# Mutating a nanobody against an IS110 family transposase

The target is an IS110 family transposase from Actinomycetes, possibly a single domain of it: MEIVYPRVAAIDVHKKQVTVAIRTPGERAGQRRQQVRKLPTYHRSLREMAAWLVEQGVTHVAMEATGIYWKPVFHALSETDAGPLRP

The starting binder is a 126-residue nanobody: QVQLVESGGGSVQAGGSLRLSCAASGNTSSLQLLGWFRQAPGKEREGVAALSRVGGSTYYADSVKGRFTVSLDNAKNTVYLQMNSLKPEDTALYYCAAAHFVIFGGPLREEPYSYWGQGTQVTVSA

The two are predicted to dock like this:
């Protein structure tokens, strides 16, 4: 039996671009909504992505990245609720 | 904001046990991953154990599997680390940490963790 989390994100990390997809419950029972964004791998864009994931109630994140490109994404995810952008 | 306060550290002889506690306060409802990290003198901080609130999954570093158990008391907003069969190499400053997201494949990586406690010292003598 497979565990299914209702609010999840998948993040595909490349050097200059990140593709983030979220899957959340749809309006009808058993339906799923998917939203996809592509954004540059700039610090500000990653912070906005992280804020979006919080707004959507995402709990679980799958990430695919090669080499060190995951690091700025992980860092942005940690800054969601604390840091200079949230006085 | 979230505050994390560790307690339960101390000195123990090899083979002994300690239980660390981490009390979380503030706006904790969005925290999905609770973890324990440690830093020995002159070494990099490393992930020890973590627990996801949704699904209750636990994660352990290979060096502590079978000896340490992480658990959560939701009513008290307190995460515990039960440490058994302690060894001198377990000597370290132990930190509680919390994250908003469970990142598959990465619960013991420190980078996604948003909140950190001040640390509690564990010393294991031979």
């Amino acid at each position: 039996m497979e565990i299914v989390y209702p609010r999840v994100a998948a993040i595909d990390v490349h050097k200059k671009q990140v593709t983030v997809a979220i899957r959340t419950p749809g309006e009808r029972a058993g339906q799923r909504r998917q939203q996809v964004r592509k954004l540059p791998t700039y610090h500000r864009s990653l912070r906005e992505m992280a804020a979006w994931l919080v707004e959507q109630g995402v709990t679980h994140v799958a990430m695919e990245a090669t080499g060190i490109y995951w690091k700025p994404v992980f860092h942005a995810l940690s800054e969601t609720d604390a840091g200079p952008l949230r006085p | 904001q979230v505050q994390l306060v560790e307690s339960g550290g101390g000195s123990v002889q090899a083979g002994g046990s300690l239980r660390l506690s981490c009390a979380a306060s503030g706006n904790t409802s969005s925290l999905q991953l609770l973890g324990w990290f440690r830093q020995a003198p002159g070494k990099e901080r490393e992930g020890v154990a973590a627990l996801s609130r949704v699904g209750g999954s636990t994660y352990y570093a290979d060096s502590v599997k079978g000896r340490f158990t992480v658990s959560l008391d939701n009513a008290k907003n307190t995460v515990y680390l039960q440490m058994n069969s302690l060894k001198p190499e377990d000597t370290a400053l132990y930190y509680c940490a919390a994250a908003h997201f469970v990142i598959f494949g990465g619960p013991l990586r420190e980078e996604p963790y948003s909140y950190w406690g001040q640390g509690t010292q564990v010393t294991v003598s031979a």

The site on the target combines a strand (H60 to M63), helical residues including L53, V54, W70, F74, L77 and S78, and loop residues including Y5, V58, T59 and T80. The nanobody reaches it mainly through CDR3, where V102 and F104 form backbone hydrogen bonds with target T59 and V61. Numbering is sequential along each chain and follows no antibody scheme.

All structures and binding outcomes here are a model's predictions, not measurements. Each variant is built on and compared with the reference, meaning the best design so far.

## Y115E

What happens when Y115, at the end of CDR3, becomes glutamate? The variant is predicted to bind worse, and the starting design remains the reference. The tyrosine hydrogen bonds to target D81, whereas the model cannot place the glutamate variant with confidence. A plausible reason is that glutamate cannot ordinarily donate that bond and brings a negative charge near an aspartate.

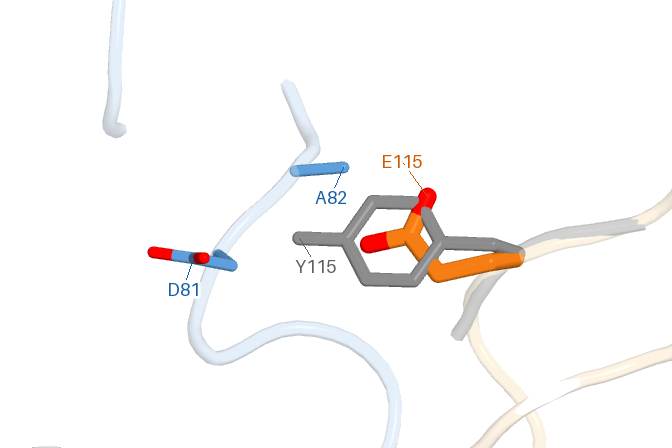
Y115E laid onto the earlier design's pose near target D81 and A82, with the old side chain gray, the new one orange and target residues blue. These views use one predicted model apiece and draw its polar contacts as dashes; the text counts only contacts that most of the models share.

## E111D

How does the shorter acid of E111D fare in CDR3? Binding is predicted to be worse, so E111 stays. The glutamate packs against target W70 and F74 and has a backbone hydrogen bond to S78. The aspartate variant has no reliable pose. Since the charge is unchanged, length may be what matters: aspartate offers less carbon chain to lay against aromatic rings.

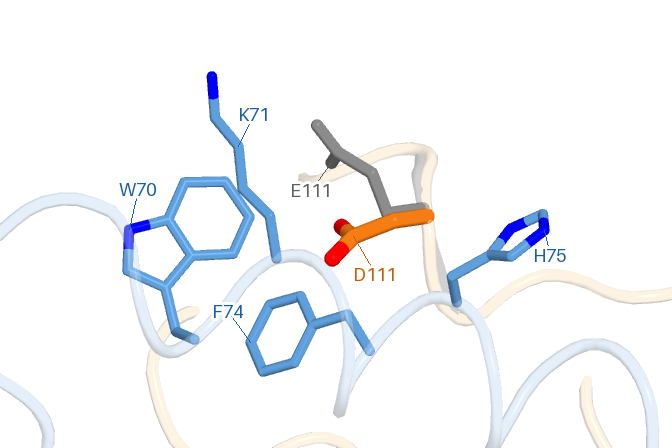
E111D laid onto the earlier design's pose, with target W70, K71, F74 and H75.

## P112Q and Y113N

What comes of making two neighbouring CDR3 mutations, P112Q and Y113N? Together they are predicted to bind better, and this variant becomes the reference. Binder Q112 rests on target F74 as the proline did, and N113, like the tyrosine, only grazes target S78. Binder S114 stops packing against S78. These contacts do not explain the gain, and this variant alone cannot divide the credit between the mutations.

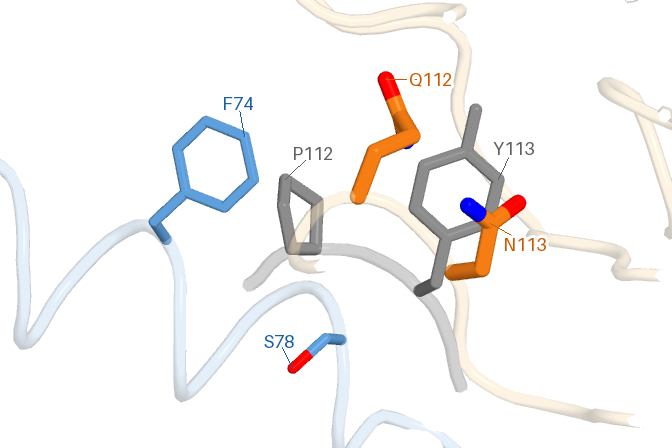
P112Q and Y113N beside target F74 and S78.

## N113Y

What if tyrosine returns to position 113 while Q112 stays? This variant is predicted to bind worse, and N113 is kept. The asparagine has only marginal contact with target S78, yet with tyrosine the pose becomes uncertain. Asparagine is therefore preferred when Q112 is present, perhaps through an effect on the shape of CDR3. The contribution of Q112 remains unresolved.

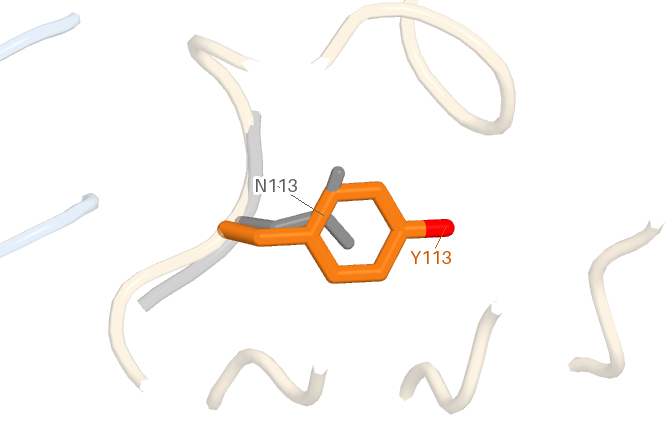
N113Y, with no target residue close enough to be drawn.

## I103V

Does trimming a carbon from CDR3 with I103V matter? The variant is predicted to bind about as well, and the reference keeps I103. Isoleucine lies against target F74 and L77, while valine reaches only F74. Both are hydrophobic, β-branched residues suited to an extended backbone, and the extra reach to L77 appears to add little.

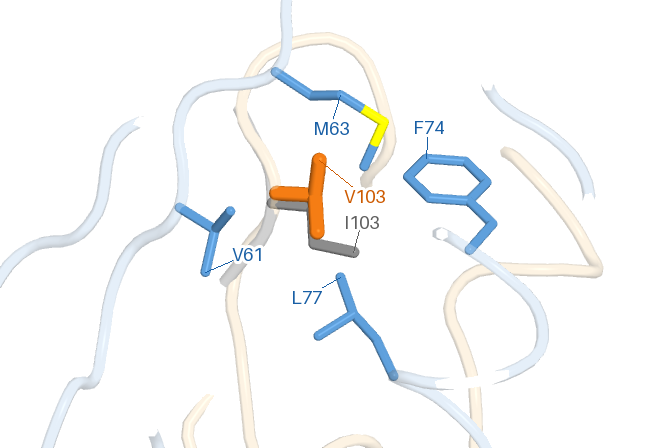
I103V among target V61, M63, F74 and L77.

## F101T and N113F

How does the nanobody respond to F101T combined with N113F, both in CDR3? It is predicted to bind far worse, and neither mutation is kept. Binder F101 sits in a hydrophobic pocket formed by target L53, V54, V58, V61 and L77, while N113 just brushes S78. The double mutant yields no dependable pose.

A small, polar threonine would probably leave much of the pocket empty. However, phenylalanine at 113 resembles the tyrosine that was unfavorable there, so either mutation or both could be responsible.

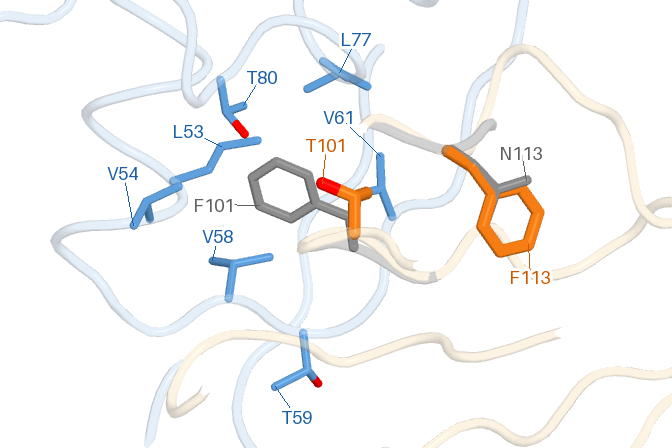
F101T and N113F laid onto the earlier design's pose, with target residues including L53, V54, V58, V61 and L77.

## Q32N

What does shortening an amide in CDR1 with Q32N do? The variant is predicted to bind better and takes over as the reference. Both side chains pack on target T59, and the new contacts appear elsewhere: binder H100 now meets target V54, and binder Q112 gains a backbone hydrogen bond to target S78. The shorter side chain may let CDR3 settle more closely against the site.

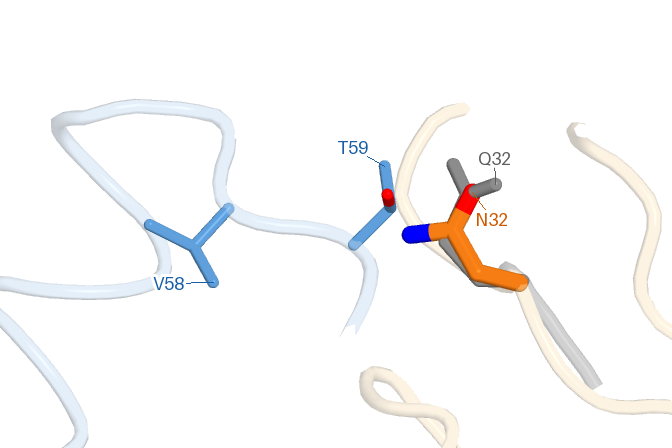
Q32N next to target V58 and T59.

## S30T

What is the effect of adding a methyl group to CDR1 with S30T? Predicted binding is essentially unchanged, so S30 stays. The serine has no consistent contact with the target, while threonine packs against target V54. A methyl group suits a valine neighbour, but this small contact seems too peripheral to matter.

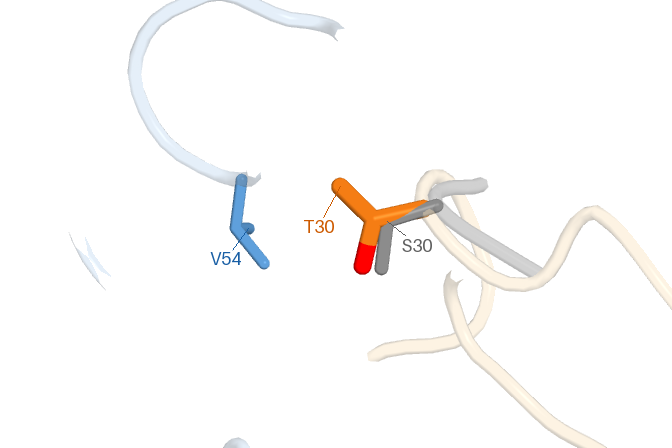
S30T beside target V54.

## G55F

What follows when G55 in CDR2 becomes phenylalanine? The nanobody is predicted to bind far worse, and the glycine is retained. G55 lightly touches target Y5, and the model finds no convincing placement for the mutant. There may be no room for a ring here, or the CDR2 turn may need backbone angles that glycine adopts most easily.

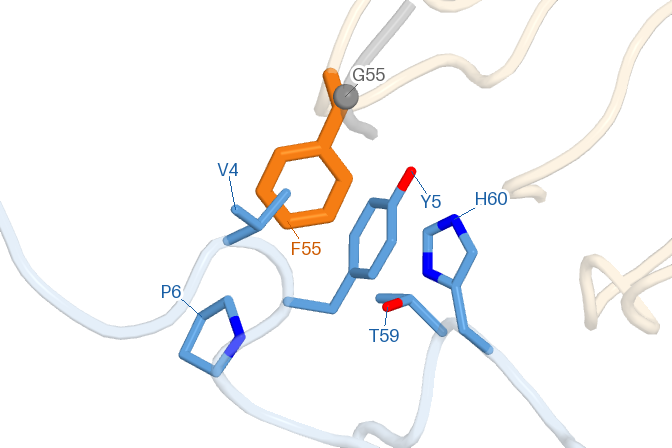
G55F with target V4, Y5, P6, T59 and H60.

## F101Y

How does F101Y, which adds a hydroxyl to a CDR3 ring, compare? It is predicted to bind worse, leaving the reference as it is. Tyrosine keeps the contacts with target L53, V61 and L77, picks up T59 and hydrogen bonds to the backbone of L77. It loses the phenylalanine's contacts with target V54 and V58.

The hydroxyl probably shifts the ring within a pocket that prefers nonpolar atoms. Burying a hydroxyl also means stripping away its water, a cost the new hydrogen bond may not repay.

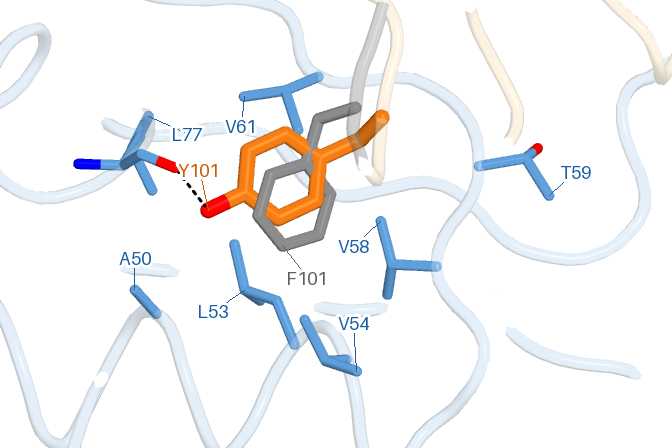
F101Y among target residues including L53, V54, V58, V61 and L77.

## S52T

What happens with the conservative CDR2 mutation S52T? Worse binding is predicted, and S52 stays. Both residues make only faint contact with target H60, but several CDR3 contacts disappear: binder H100 leaves target V54, E111 loses its backbone hydrogen bond to target S78, and Q112 comes off target F74. The added branch may disturb how the loops sit together, although the local contacts do not show how.

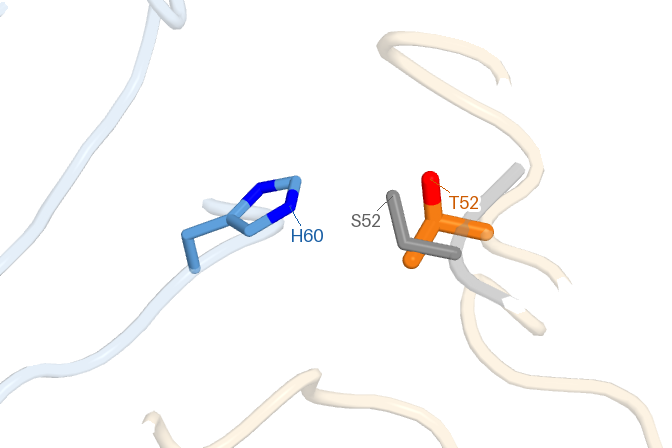
S52T beside target H60.

## G106M

What does G106M do in the middle of CDR3? This variant is predicted to bind better and becomes the new reference. Glycine makes no lasting target contact, whereas methionine packs on target F74, alongside binder I103, E111 and Q112. Its flexible, sulfur-containing side chain is a good partner for an aromatic ring. That packing seems to outweigh the loss of the backbone hydrogen bond between binder Q112 and target S78.

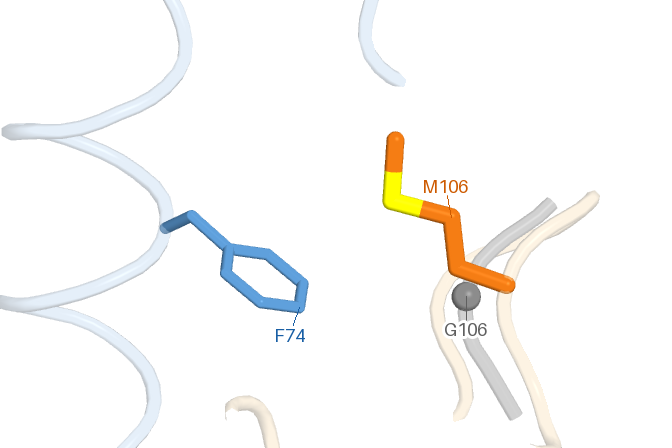
G106M next to target F74.

## S30T again

How does S30T fare on the current reference? It is again predicted to bind about the same and is not carried forward. This time the serine skims target V54, and threonine turns that into packing. The same contact has now appeared in two backgrounds without a clear benefit.

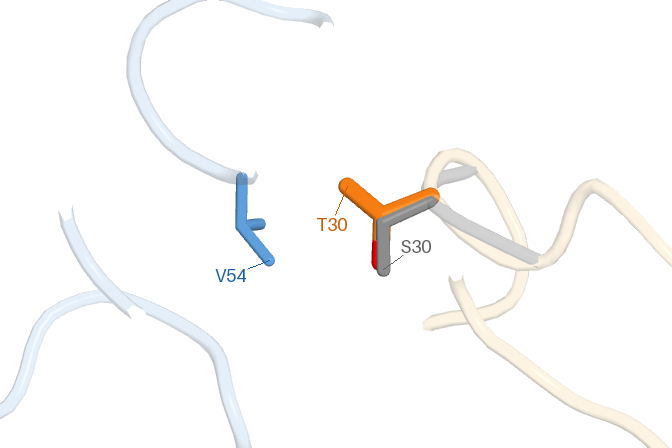
S30T and target V54.

## P107E

What results from replacing a CDR3 proline with glutamate in P107E? The nanobody is predicted to bind better, and the mutation joins the reference. Neither residue touches the target consistently, so contacts offer no explanation. Removing proline could free the backbone next to binder M106, or glutamate could simply suit an exposed position.

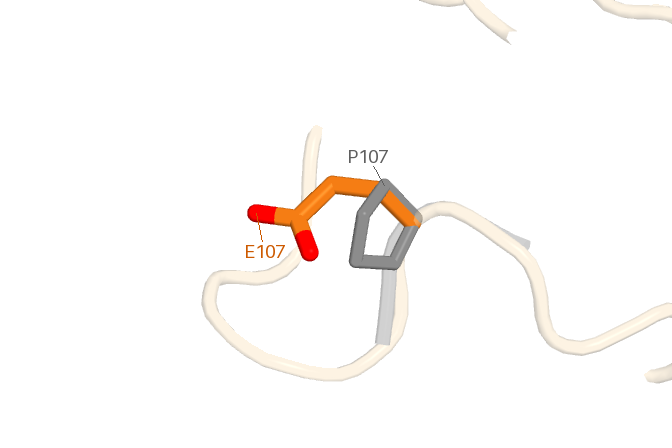
P107E, with no target residue near enough to be shown.

## S114I

How does S114I, late in CDR3, turn out? The variant is predicted to bind worse, so S114 is kept. Serine hydrogen bonds to the backbone of target S78 and packs on T80. Isoleucine packs on S78 but has no hydroxyl for that bond.

Binder Y115 also loses its packing on target T80, and although binder Q112 regains its backbone hydrogen bond to S78, that does not compensate. A small donor appears to suit this end of the target helix better than hydrophobic bulk.

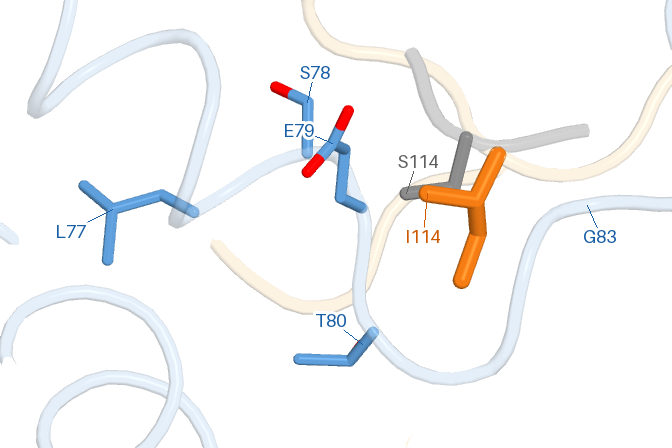
S114I with target L77, S78, E79, T80 and G83.

## F104L

What changes when F104L swaps a CDR3 ring for an aliphatic side chain? Predicted binding stays about level, and the reference keeps F104. Leucine preserves the backbone hydrogen bonding with target V61 and the packing on V61 and A62, but gives up the ring's contacts with Y5 and H60. This suggests that strand pairing and nearby hydrophobic cover matter more here than an aromatic ring.

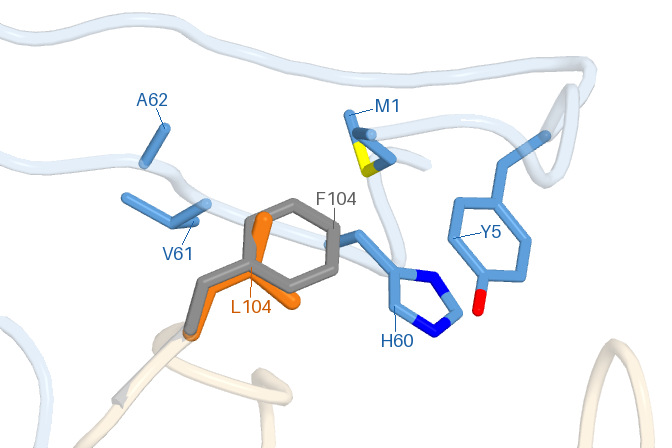
F104L with target M1, Y5, H60, V61 and A62.

## The resulting design

The best design overall carries Q32N, G106M, P107E, P112Q and Y113N: QVQLVESGGGSVQAGGSLRLSCAASGNTSSLNLLGWFRQAPGKEREGVAALSRVGGSTYYADSVKGRFTVSLDNAKNTVYLQMNSLKPEDTALYYCAAAHFVIFGMELREEQNSYWGQGTQVTVSA

It is predicted to bind far better than the starting nanobody, and its interface is modelled with confidence. In this model, binder S52 and S57 in CDR2 also hydrogen bond to target H60 and Y5, respectively.

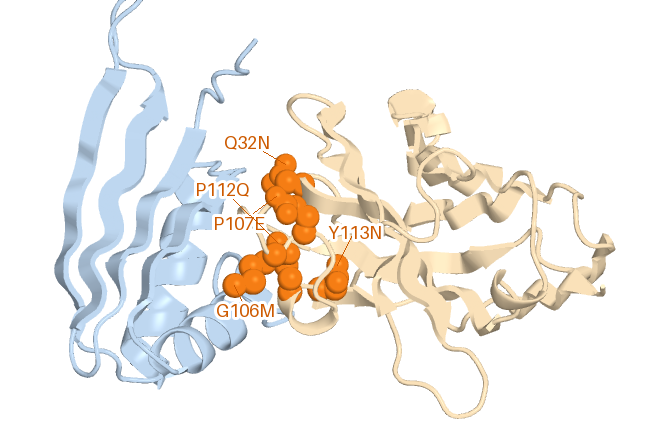
The whole final complex, with the target pale blue, the binder pale orange and the side chains that differ from the start as orange spheres.

## What this target wants from a binder

The predictions favor a CDR3 that pairs with target T59 and V61 through the backbone of binder residues 102 and 104, with phenylalanine at 101 filling the pocket of target L53, V54, V58, V61 and L77. Binder positions 103 and 104 each tolerate a smaller hydrophobic side chain. Around target F74, the favored residues are long enough to lie against the ring, notably M106 and E111. Along target S78 to D81, the predictions prefer the hydroxyl-bearing S114 and Y115.

Elsewhere on the binder, they favor asparagine at 32 and 113, glutamate over proline at 107, and the small S52 and G55 in CDR2. They argue against a hydroxyl on the ring at 101, a shorter acid at 111, an aromatic at 113, hydrophobic bulk at 114, an acid at 115, and added bulk at 52 or 55.